# Reading an Interface One Edit at a Time: A Binder for SsrA-Binding Protein

The target is SsrA-binding protein, from bacteria.

Target sequence: MSAEISVNRKALRDYHILERFEAGLELKGTEVKSIRLGLANINNAFARVENGQAYVYDIDIQPYVRASFEQHESKRIRRLLLHKQEIDRLFGQTQIKGHTLVALRLYWKDARVKIEIAVGKGKEAGDKRQDLKAKATKRETDREVARFNKKHA

Starting binder: SIDLIIALMAATLLKIIDLKEKGLDKKLIEKLRKIFEKLFKIWEKKQKEYDKEHGNDPNDPDSKWWKKVANQMKKRFKELFAQ

In silico complex, binder last:
């Protein structure tokens, strides 16, 4: 039975998801305990392929005991456990302009931690003026809804 | 210390999780539930005292870390007992 641990909502907002892969994750025992305690956050995580291996960056797994000499670093680089064919596929995808590797979610499967890695293509990224315009329009829309609600209170 | 309270909260919650996974000892689980709730209240009090003594600085790295961990554990705790 699978149970969700953390979802990268930023990645789901910012990327068109082209392809998904289920990977294992190389973890320290203290990190597994932290995950059980709810101390993992994947919201900024991304992946890279280097020297024939896949790694995930910026998964935040907080230590639960600071004074312990066995404590892990919260955002250390962690190795992804994937078949070689999958690593080769991911590497090829990173060579395509505009494609990036993101981590989408972290979950339990059969009492093991799994991570979903995706090939994403950035949504039209770069027009910060249009993004600011969209926020301003939303803010104005939110004000109109608030005024309407006051009128009907 | 606040580090000790956090460690005790974690140990208590890990034990609850272990017992619930094994489907055992409903009475002990309920005792541990109450202990966790008490520890969280103690943490809240100590955290408030610490913040006041340190100028209520929102960027205090120890305060940020303690709050992050305590609140994440509380969320997990609530999920375990949701009906």
């Amino acid at each position: 039975m699978s149970a969700e641990i953390s979802v990268n909502r930023k990645a789901l907002r910012d990327y068109h998801i082209l392809e998904r892969f289920e990977a294992g994750l190389e973890l320290k025992g203290t990190e597994v305990k932290s995950i059980r305690l709810g101390l993992a956050n994947i919201n900024n995580a991304f992946a890279r392929v280097e020297n024939g291996q896949a790694y995930v960056y910026d998964i935040d797994i907080q230590p639960y005991v600071r004074a312990s000499f066995e404590q892990h670093e919260s955002k250390r680089i962690r190795r992804l456990l994937l078949h070689k064919q999958e690593i080769d596929r991911l590497f090829g995808q990173t060579q395509i302009k505009g494609h990036t590797l993101v981590a989408l979610r972290l979950y339990w499967k059969d009492a093991r931690v799994k991570i979903e890695i995706a090939v994403g293509k950035g949504k039209e990224a770069g027009d910060k003026r249009q993004d600011l315009k969209a926020k301003a329009t939303k803010r104005e829309t939110d004000r109109e809804v608030a005024r309407f609600n006051k009128k009907h209170a | 210390s606040i580090d000790l309270i956090i460690a005790l909260m974690a140990a208590t919650l890990l034990k609850i999780i272990d017992l619930k996974e094994k489907g055992l000892d409903k009475k002990l689980i309920e005792k541990l539930r109450k202990i966790f709730e008490k520890l969280f209240k103690i943490w809240e009090k100590k955290q408030k005292e610490y913040d006041k003594e340190h100028g209520n600085d929102p960027n205090d790295p120890d305060s940020k870390w303690w709050k992050k961990v305590a609140n994440q554990m509380k969320k997990r705790f609530k999920e375990l007992f949701a009906q």

The structures and the binding verdicts below all come out of computer prediction; nobody has measured them.

## Ala10Gly

Q: Ala10 sits on helix 1 of the binder. What happens if the edit Ala10Gly strips away its methyl group?

A: Predicted affinity rises, and this mutant becomes the parent. Ala10 packs against the target's Leu37 and Tyr64, while Gly10 only grazes them. In exchange, the binder's Leu14 and Val69 both gain packing on Tyr64. A likely reason is size: with less bulk at position 10, larger neighbors can reach the tyrosine ring.

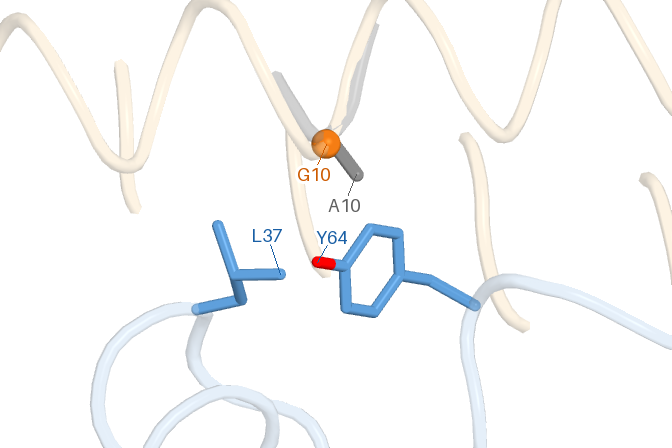
Ala10Gly beside the target's Leu37 and Tyr64, with the old side chain in gray, the new one in orange and the target's residues in blue. The close-ups each come from a single predicted structure, whose polar contacts are dashed; the text follows the consensus of the predictions, so the two can differ.

## Ala7Lys and Ile17Gln

Q: Two helix 1 positions change together, Ala7Lys and Ile17Gln. Can this face of the helix take longer, more polar side chains?

A: Predicted affinity falls sharply, and the parent stays. In the parent, Ala7 lightly touches the target's Tyr64 and Val65, and Ile17 packs on Arg36. The mutant has no reliable predicted placement, so its new contacts can't be read. Perhaps polar groups are a poor swap for small or greasy ones here, but the pair doesn't show which edit matters more.

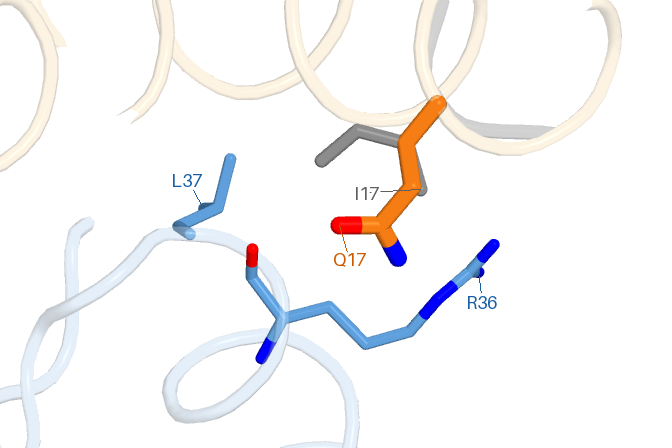
Ile17Gln, laid onto the earlier design's pose, near the target's Arg36 and Leu37.

## Ala7Gly, Lys68Phe and Arg76Leu

Q: One edit trims helix 1 (Ala7Gly), and two make helix 3 greasier (Lys68Phe and Arg76Leu). Does the trade pay?

A: The calculation strongly disfavors it, so the parent is kept. Lys68 has a salt bridge with the target's Asp60 and packs on Gln62; Phe68 keeps only the packing. Arg76 hydrogen-bonds to the backbone of Arg36 and packs on Leu37 and Gly38; Leu76 keeps only Leu37. Met73 also loses Leu37, though Gln72 gains a hydrogen bond to the backbone of Gly38. Gly7 touches the target as lightly as Ala7 did. The lost polar contacts probably hurt, but their shares can't be separated.

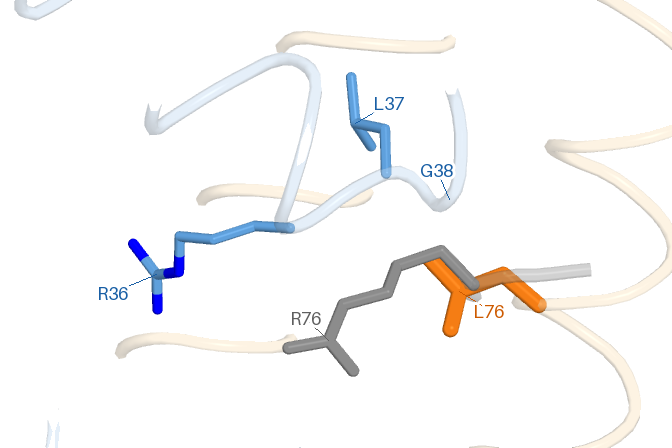
Arg76Leu near the target's Arg36, Leu37 and Gly38.

## Asp18Ser and Arg76Val

Q: Asp18Ser removes a charge from helix 1, and Arg76Val shortens a helix 3 side chain. How does the mutant compare?

A: It is predicted to bind less well, and neither edit is carried forward. Val76 still packs on the target's Leu37 but loses Gly38 and the hydrogen bond to the backbone of Arg36. Asp18 had only brushed Arg36, and Ser18 makes no steady contact. The loss of arginine's reach and polarity is the likelier cause, though the edits were not tried separately.

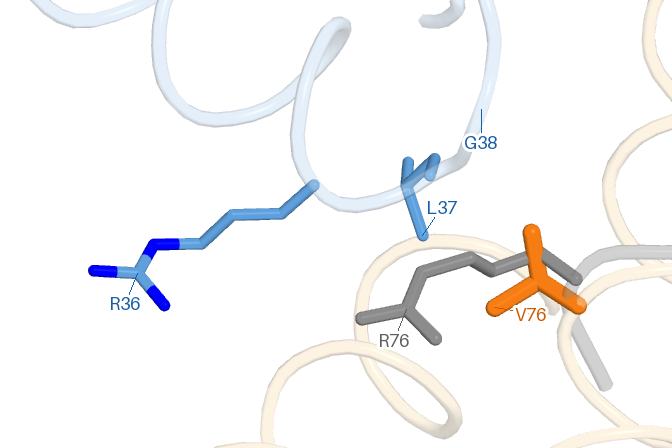
Arg76Val near the target's Arg36, Leu37 and Gly38.

## Gly10Trp and Leu13Met

Q: Position 10 now holds glycine. What if it receives the largest side chain, Gly10Trp, while its neighbor changes by Leu13Met?

A: Predicted affinity drops steeply, and the parent keeps Gly10 and Leu13. Gly10 grazes the target's Leu37 and Tyr64, and Leu13 packs on Leu37. The mutant's pose is too uncertain to give new contacts. Tryptophan's bulk is a plausible culprit where a smaller residue had just helped, but Leu13Met may share the blame.

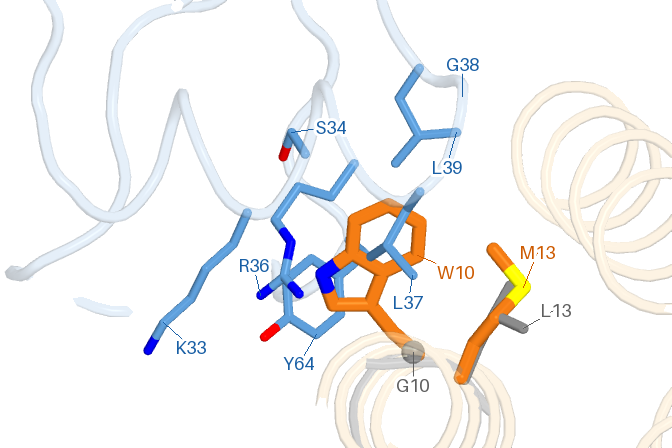
Gly10Trp and Leu13Met, laid onto the earlier design's pose, near target residues including Leu37 and Tyr64.

## Leu14Tyr and Arg76Gln

Q: Leu14Tyr puts an aromatic ring on helix 1, and Arg76Gln replaces a charged side chain on helix 3 with a neutral one. Is that tolerated?

A: Not in the model: predicted affinity falls by a wide margin, and the parent is unchanged. Leu14 packs on the target's Lys33, Leu37 and Tyr64, while Arg76 holds the backbone of Arg36 and packs on Leu37 and Gly38. No dependable pose emerges for the mutant. Tyrosine may be too large for leucine's place, but the paired edit leaves that open.

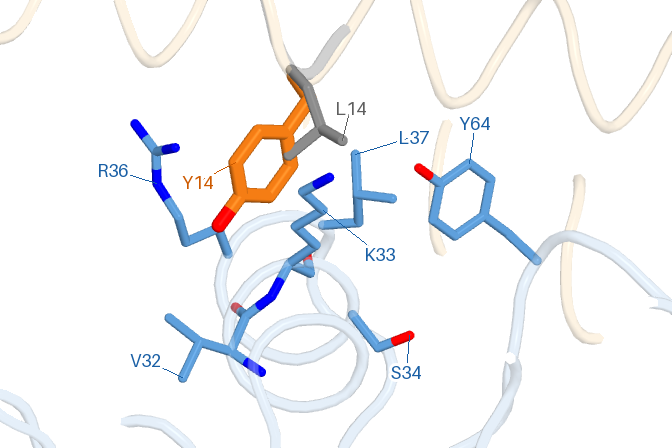
Leu14Tyr, laid onto the earlier design's pose, near target residues including Lys33, Leu37 and Tyr64.

## Leu13Ile, Ile17Leu and Asp62Phe

Q: Leu13Ile and Ile17Leu merely reshape greasy side chains on helix 1. Asp62Phe, on helix 3, turns an acid into an aromatic. What does the trio do?

A: It is heavily disfavored by the calculation, and the parent stands. Leu13 packs on the target's Leu37, Ile17 packs on Arg36, and Asp62 forms a salt bridge with Arg66. The mutant's contacts can't be trusted enough to describe. Losing the acid opposite Arg66 is the most drastic chemical change, so it is a reasonable suspect, not a proven one.

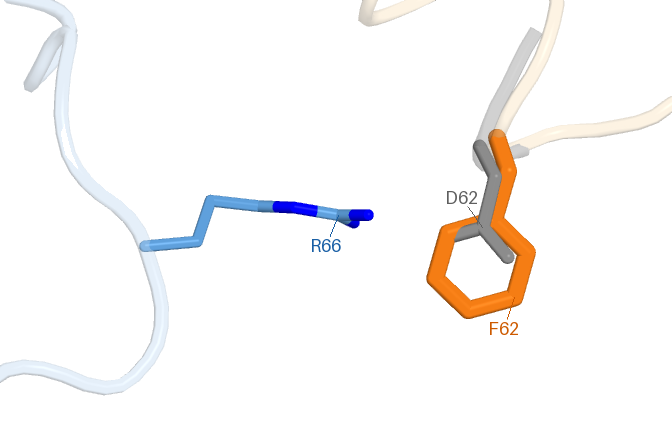
Asp62Phe, laid onto the earlier design's pose, near the target's Arg66.

## Leu14Val, Glu21Gln and Asp62Tyr

Q: Leu14Val shortens a greasy side chain, while Glu21Gln and Asp62Tyr each remove a negative charge. Does the binder hold?

A: Predicted affinity again falls far, leaving the parent in place. Leu14 packs on the target's Lys33, Leu37 and Tyr64; Glu21 and Asp62 pair with Arg36 and Arg66 through salt bridges. The model settles on no clear arrangement for the mutant. Neutral side chains can't form those salt bridges, which may explain much of the fall, but no edit is isolated.

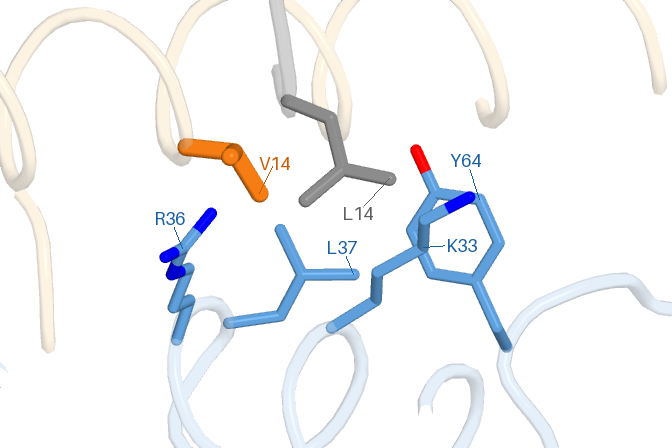
Leu14Val near the target's Lys33, Arg36, Leu37 and Tyr64.

## Glu37Ile

Q: Glu37 lies on helix 2. What does the single edit Glu37Ile do?

A: Predicted affinity holds level, and the edit is not carried forward. Neither Glu37 nor Ile37 makes steady contact with the target. That fits the flat result: a side chain away from the interface has little direct influence on it.

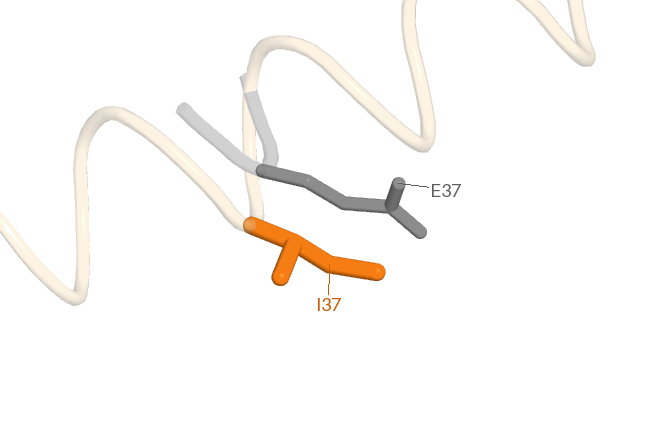
Glu37Ile, with no target residue close enough to be drawn.

## Glu21Lys

Q: Glu21Lys reverses the charge at one helix 1 position and leaves everything else alone. How much can that matter?

A: A great deal, by prediction: affinity falls sharply, and the parent retains Glu21. There, the acid forms a salt bridge with the target's Arg36. The mutant gives no trustworthy pose, but lysine and arginine are both positive, so repulsion probably replaces attraction. Because this edit stands alone, the loss belongs to it.

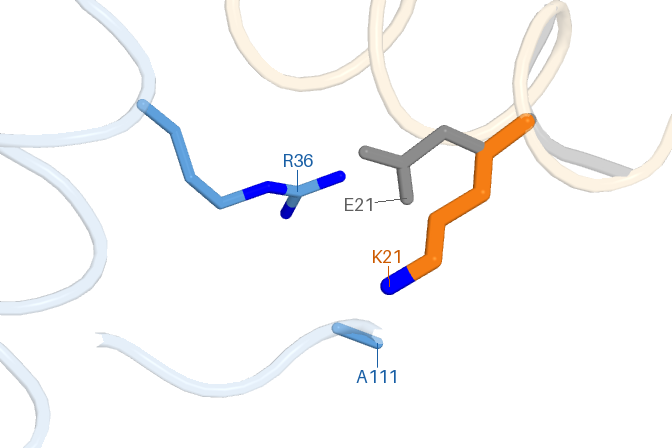
Glu21Lys, laid onto the earlier design's pose, near the target's Arg36 and Ala111.

## Asp3Ser, Glu21Arg and Trp65His

Q: Asp3Ser and Glu21Arg alter acids on helix 1, and Trp65His exchanges one ring for another on helix 3. What follows?

A: The calculation strongly disfavors the mutant, and the parent remains. Asp3 and Glu21 form salt bridges with the target's Arg66 and Arg36. Trp65 hydrogen-bonds to Gln62 and packs on Tyr64 and Arg66. No new contacts can be read with confidence. Putting arginine opposite Arg36 repeats the charge clash suspected with Glu21Lys, though the other two edits may add to the damage.

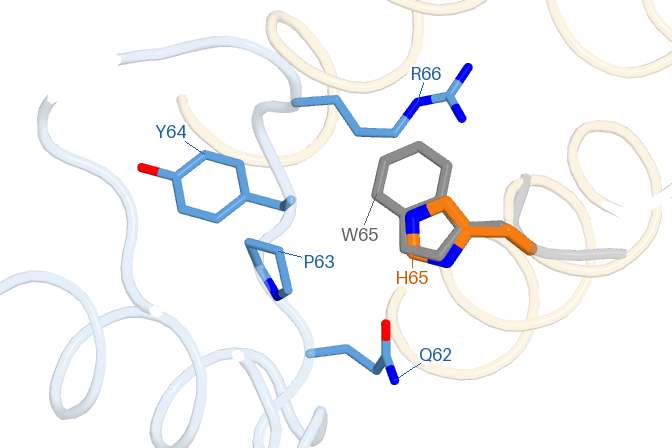
Trp65His, laid onto the earlier design's pose, near the target's Gln62, Pro63, Tyr64 and Arg66.

## Trp65Phe and Gln72Asn

Q: Both edits fall on helix 3: Trp65Phe gives a smaller aromatic, Gln72Asn a shorter amide. Is anything gained?

A: Predicted affinity barely moves, and the parent is kept. Phe65 loses the hydrogen bond to the target's Gln62 and the packing on Tyr64, but it picks up Pro63 and stays on Arg66. Asn72 packs on Leu39, just as Gln72 did. An aromatic ring at 65 may be enough to offset the lost hydrogen bond, although the contacts don't settle the matter.

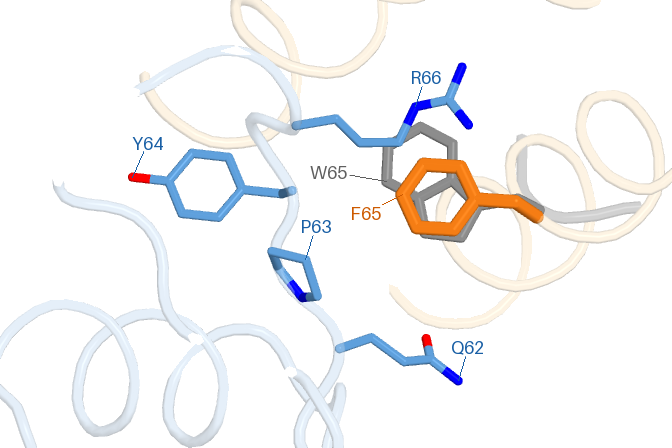
Trp65Phe near the target's Gln62, Pro63, Tyr64 and Arg66.

## Leu8Gly and Trp65Tyr

Q: Leu8Gly removes a side chain from helix 1, and Trp65Tyr offers a ring with a hydroxyl on helix 3. What is the verdict?

A: This mutant is favored by the calculation and becomes the parent, with both edits carried forward alongside Gly10. Trp65 had bonded to the target's Gln62 and packed on Tyr64 and Arg66. Tyr65 hydrogen-bonds to the backbone of Pro63 and still packs on Arg66. Val69 gains Gln62, while Trp66 loses its packing on Arg66. Tyrosine's mix of ring and polar group may suit this edge, but Leu8Gly, which touches nothing on the target before or after, can't be ruled out as a contributor.

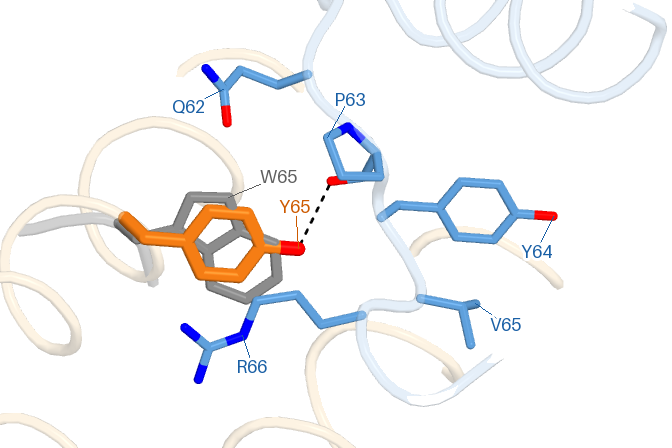
Trp65Tyr near the target's Gln62, Pro63, Tyr64, Val65 and Arg66.

## Leu14Ala, Ile17Leu and Asp62Asn

Q: Leu14Ala cuts back a greasy side chain, Ile17Leu reshapes another, and Asp62Asn swaps an acid for its neutral amide. Where does the mutant land?

A: Close to even with the parent in predicted affinity, so the parent stays. Leu14 packs on the target's Lys33, Arg36, Leu37 and Tyr64, whereas Ala14 only skims Arg36 and Leu37. Leu17 keeps the packing on Arg36. Asn62 replaces the salt bridge to Arg66 with a hydrogen bond, and Asp18 gains a salt bridge with Arg36. That new charge pair may compensate for the lost packing.

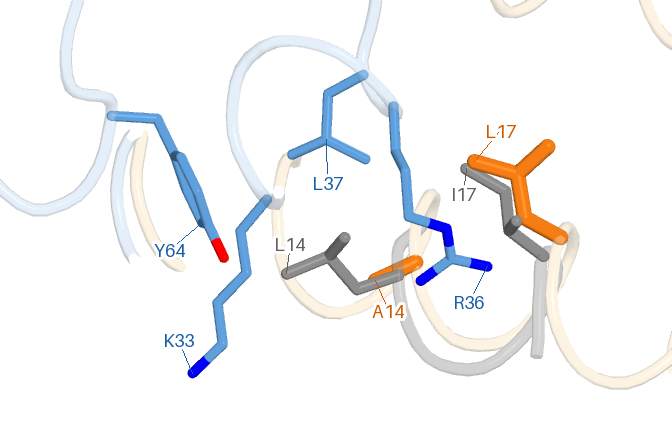
Leu14Ala and Ile17Leu near the target's Lys33, Arg36, Leu37 and Tyr64.

## Glu53Ala, Lys68Ser and Gln72Lys

Q: Glu53Ala changes helix 2. On helix 3, Lys68Ser removes a positive charge and Gln72Lys adds one. Does the rearrangement help?

A: Predicted affinity rises, and all three edits enter the parent. Lys68 had a salt bridge with the target's Asp60 and packed on Gln62; Ser68 hydrogen-bonds to Gln62 instead. Lys72 keeps Gln72's packing on Leu39 and adds a hydrogen bond to Gln62. Residue 53 makes no steady contact either way. Two polar contacts on Gln62 may outweigh the lost salt bridge, but the edits' separate effects are unknown.

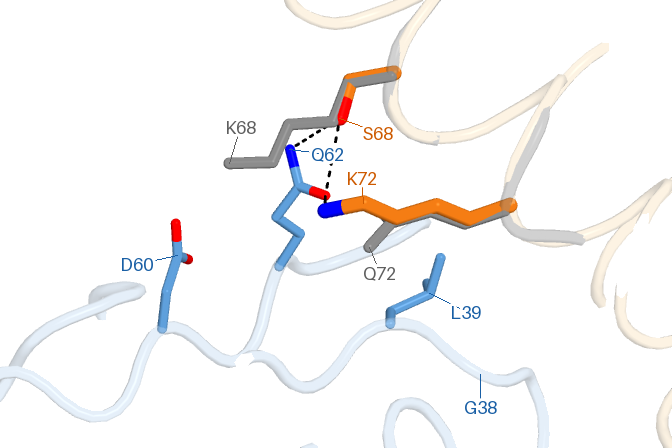
Gln72Lys and Lys68Ser near the target's Gly38, Leu39, Asp60 and Gln62.

## Trp66Arg

Q: Trp66, on helix 3, becomes charged through the single edit Trp66Arg. Does the binder notice?

A: Hardly: predicted affinity is essentially unchanged, and the parent keeps Trp66. That tryptophan only grazes the target's Arg66, while Arg66 of the mutant binder sits near the same residue with a like charge. Ile6 also loses its packing on Tyr64. These contacts would suggest a loss, so they don't explain the level result.

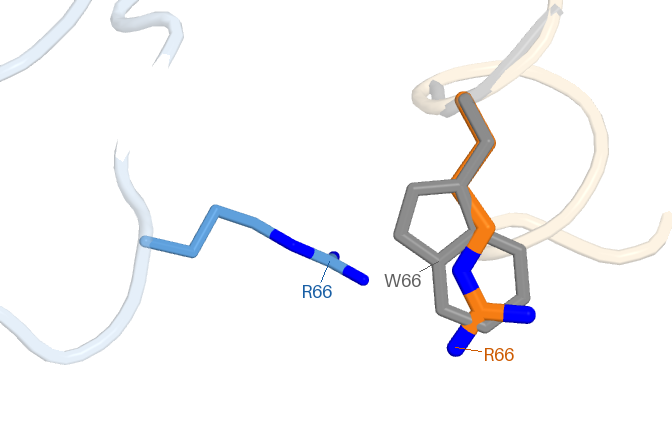
Trp66Arg near the target's Arg66.

## Leu13Gln, Asp62Pro and Arg76Tyr

Q: Leu13Gln adds polarity on helix 1, while Asp62Pro and Arg76Tyr both remove charge from helix 3. Can the new side chains make up for it?

A: Predicted affinity falls heavily, and the parent is unaltered. Gln13 still packs on the target's Leu37, and Tyr76 packs on Arg36, Leu37 and Gly38. But Tyr76 lacks Arg76's hydrogen bond to the backbone of Arg36, and Pro62 merely brushes Arg66 where Asp62 formed a salt bridge. Ile6 and Leu14 both lose Tyr64. Extra packing at 76 apparently can't repay the combined losses.

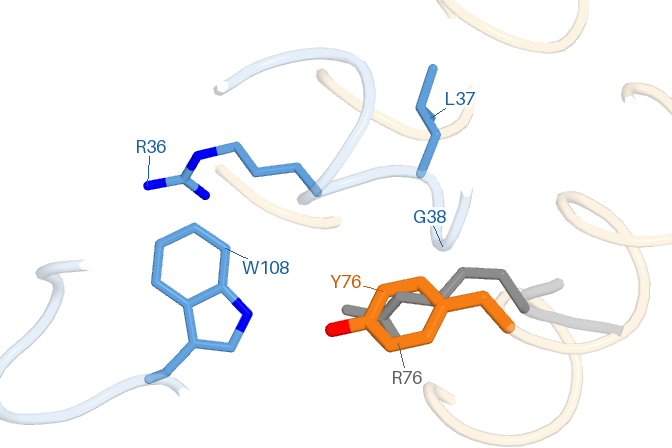
Arg76Tyr near the target's Arg36, Leu37, Gly38 and Trp108.

## Trp66Arg and Phe77Leu

Q: Trp66Arg returns, this time with Phe77Leu farther along helix 3. Does the company change the result?

A: Predicted affinity again stays about level, and neither edit is adopted. Arg66 on the binder lies near the target's like-charged Arg66, and Ile6 loses Tyr64, as before. Residue 77 has no steady contact in either form. Asp18 gains a salt bridge with Arg36, which may help balance the books.

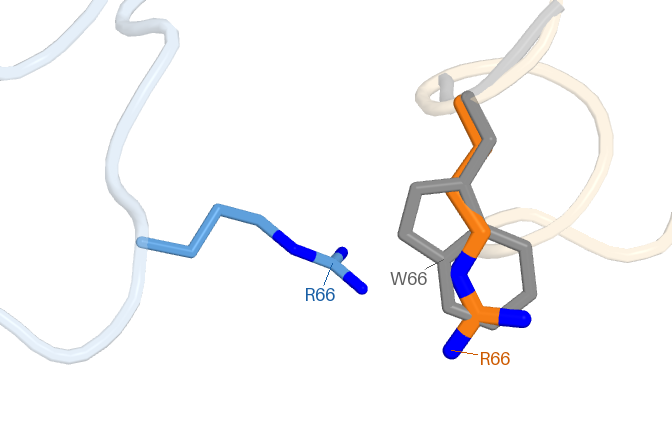
Trp66Arg, from the mutant that also carries Phe77Leu, near the target's Arg66.

## Gly10Ala and Trp66Gln

Q: Gly10Ala restores the original helix 1 residue, and Trp66Gln places a neutral polar side chain on helix 3. What does the prediction say?

A: It disfavors the mutant, and the parent keeps Gly10 and Trp66. Ala10 packs more fully on the target's Leu37 and Tyr64 than glycine does, yet Ile6, Leu14 and Val69 all lose Tyr64. Residue 66 only grazes Arg66 in either form. The extra methyl may crowd out better contacts, in line with the gain from Ala10Gly, though Trp66Gln could also contribute.

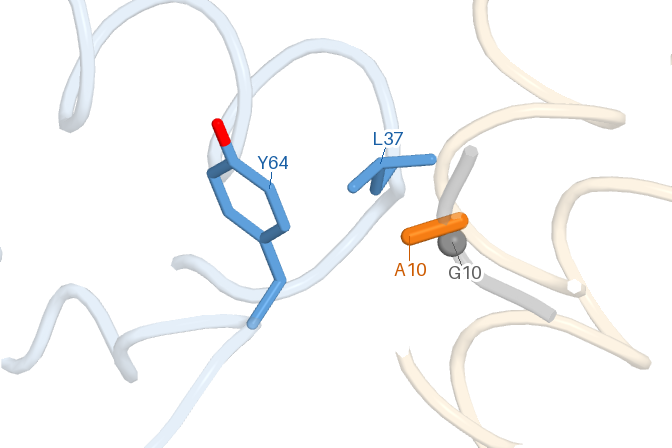
Gly10Ala near the target's Leu37 and Tyr64.

## The best design

The last parent is the best design by prediction, and by a large margin over the start. It carries Leu8Gly, Ala10Gly, Glu53Ala, Tyr65 in place of Trp65, Lys68Ser and Gln72Lys.

Final sequence: SIDLIIAGMGATLLKIIDLKEKGLDKKLIEKLRKIFEKLFKIWEKKQKEYDKAHGNDPNDPDSKYWKSVANKMKKRFKELFAQ

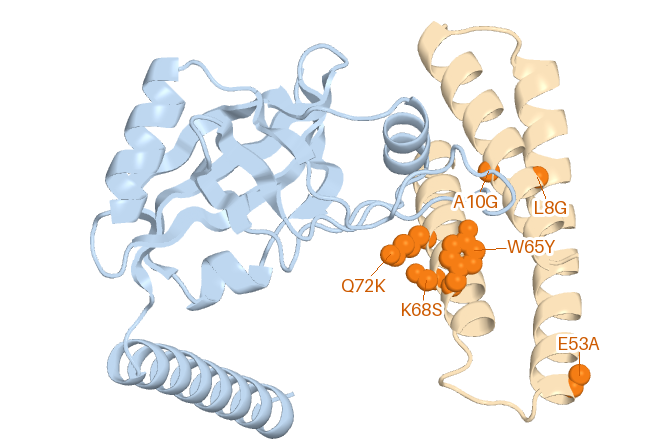
The whole final complex, with the target in pale blue, the binder in pale orange and the side chains that differ from the start as orange spheres.

## What this target wants from a binder

The predictions favor a greasy helix 1 face with little bulk at its center. Glycine at 10 beats alanine in a direct test, apparently by letting Ile6, Leu14 and Val69 reach the target's Tyr64. Leu13 and Leu14 cover Leu37, and Ile17 covers Arg36. Replacements at 13 always accompany large predicted losses, but always in company. Positions 14 and 17 are less strict: Leu14Ala with Ile17Leu comes out level in one combination.

The target's arginines call for acids. Glu21 faces Arg36, and reversing its charge is costly on its own. Asp3 and Asp62 face Arg66; phenylalanine, tyrosine and proline at 62 all appear in poor mutants, while asparagine appears in a level one.

On helix 3, Arg76 both packs on Leu37 and bonds to the backbone of Arg36. Leucine, valine, glutamine and tyrosine there all coincide with losses, never tested alone. An aromatic suits 65, with tyrosine in the favored mutant, and polar side chains at 68 and 72 can engage Gln62 while Lys72 also covers Leu39.

What to avoid, then, is bulk at 10, positive charge at 21, and giving up Arg76 for packing alone. Position 66 tolerates arginine, and position 37, away from the interface, offers little to gain.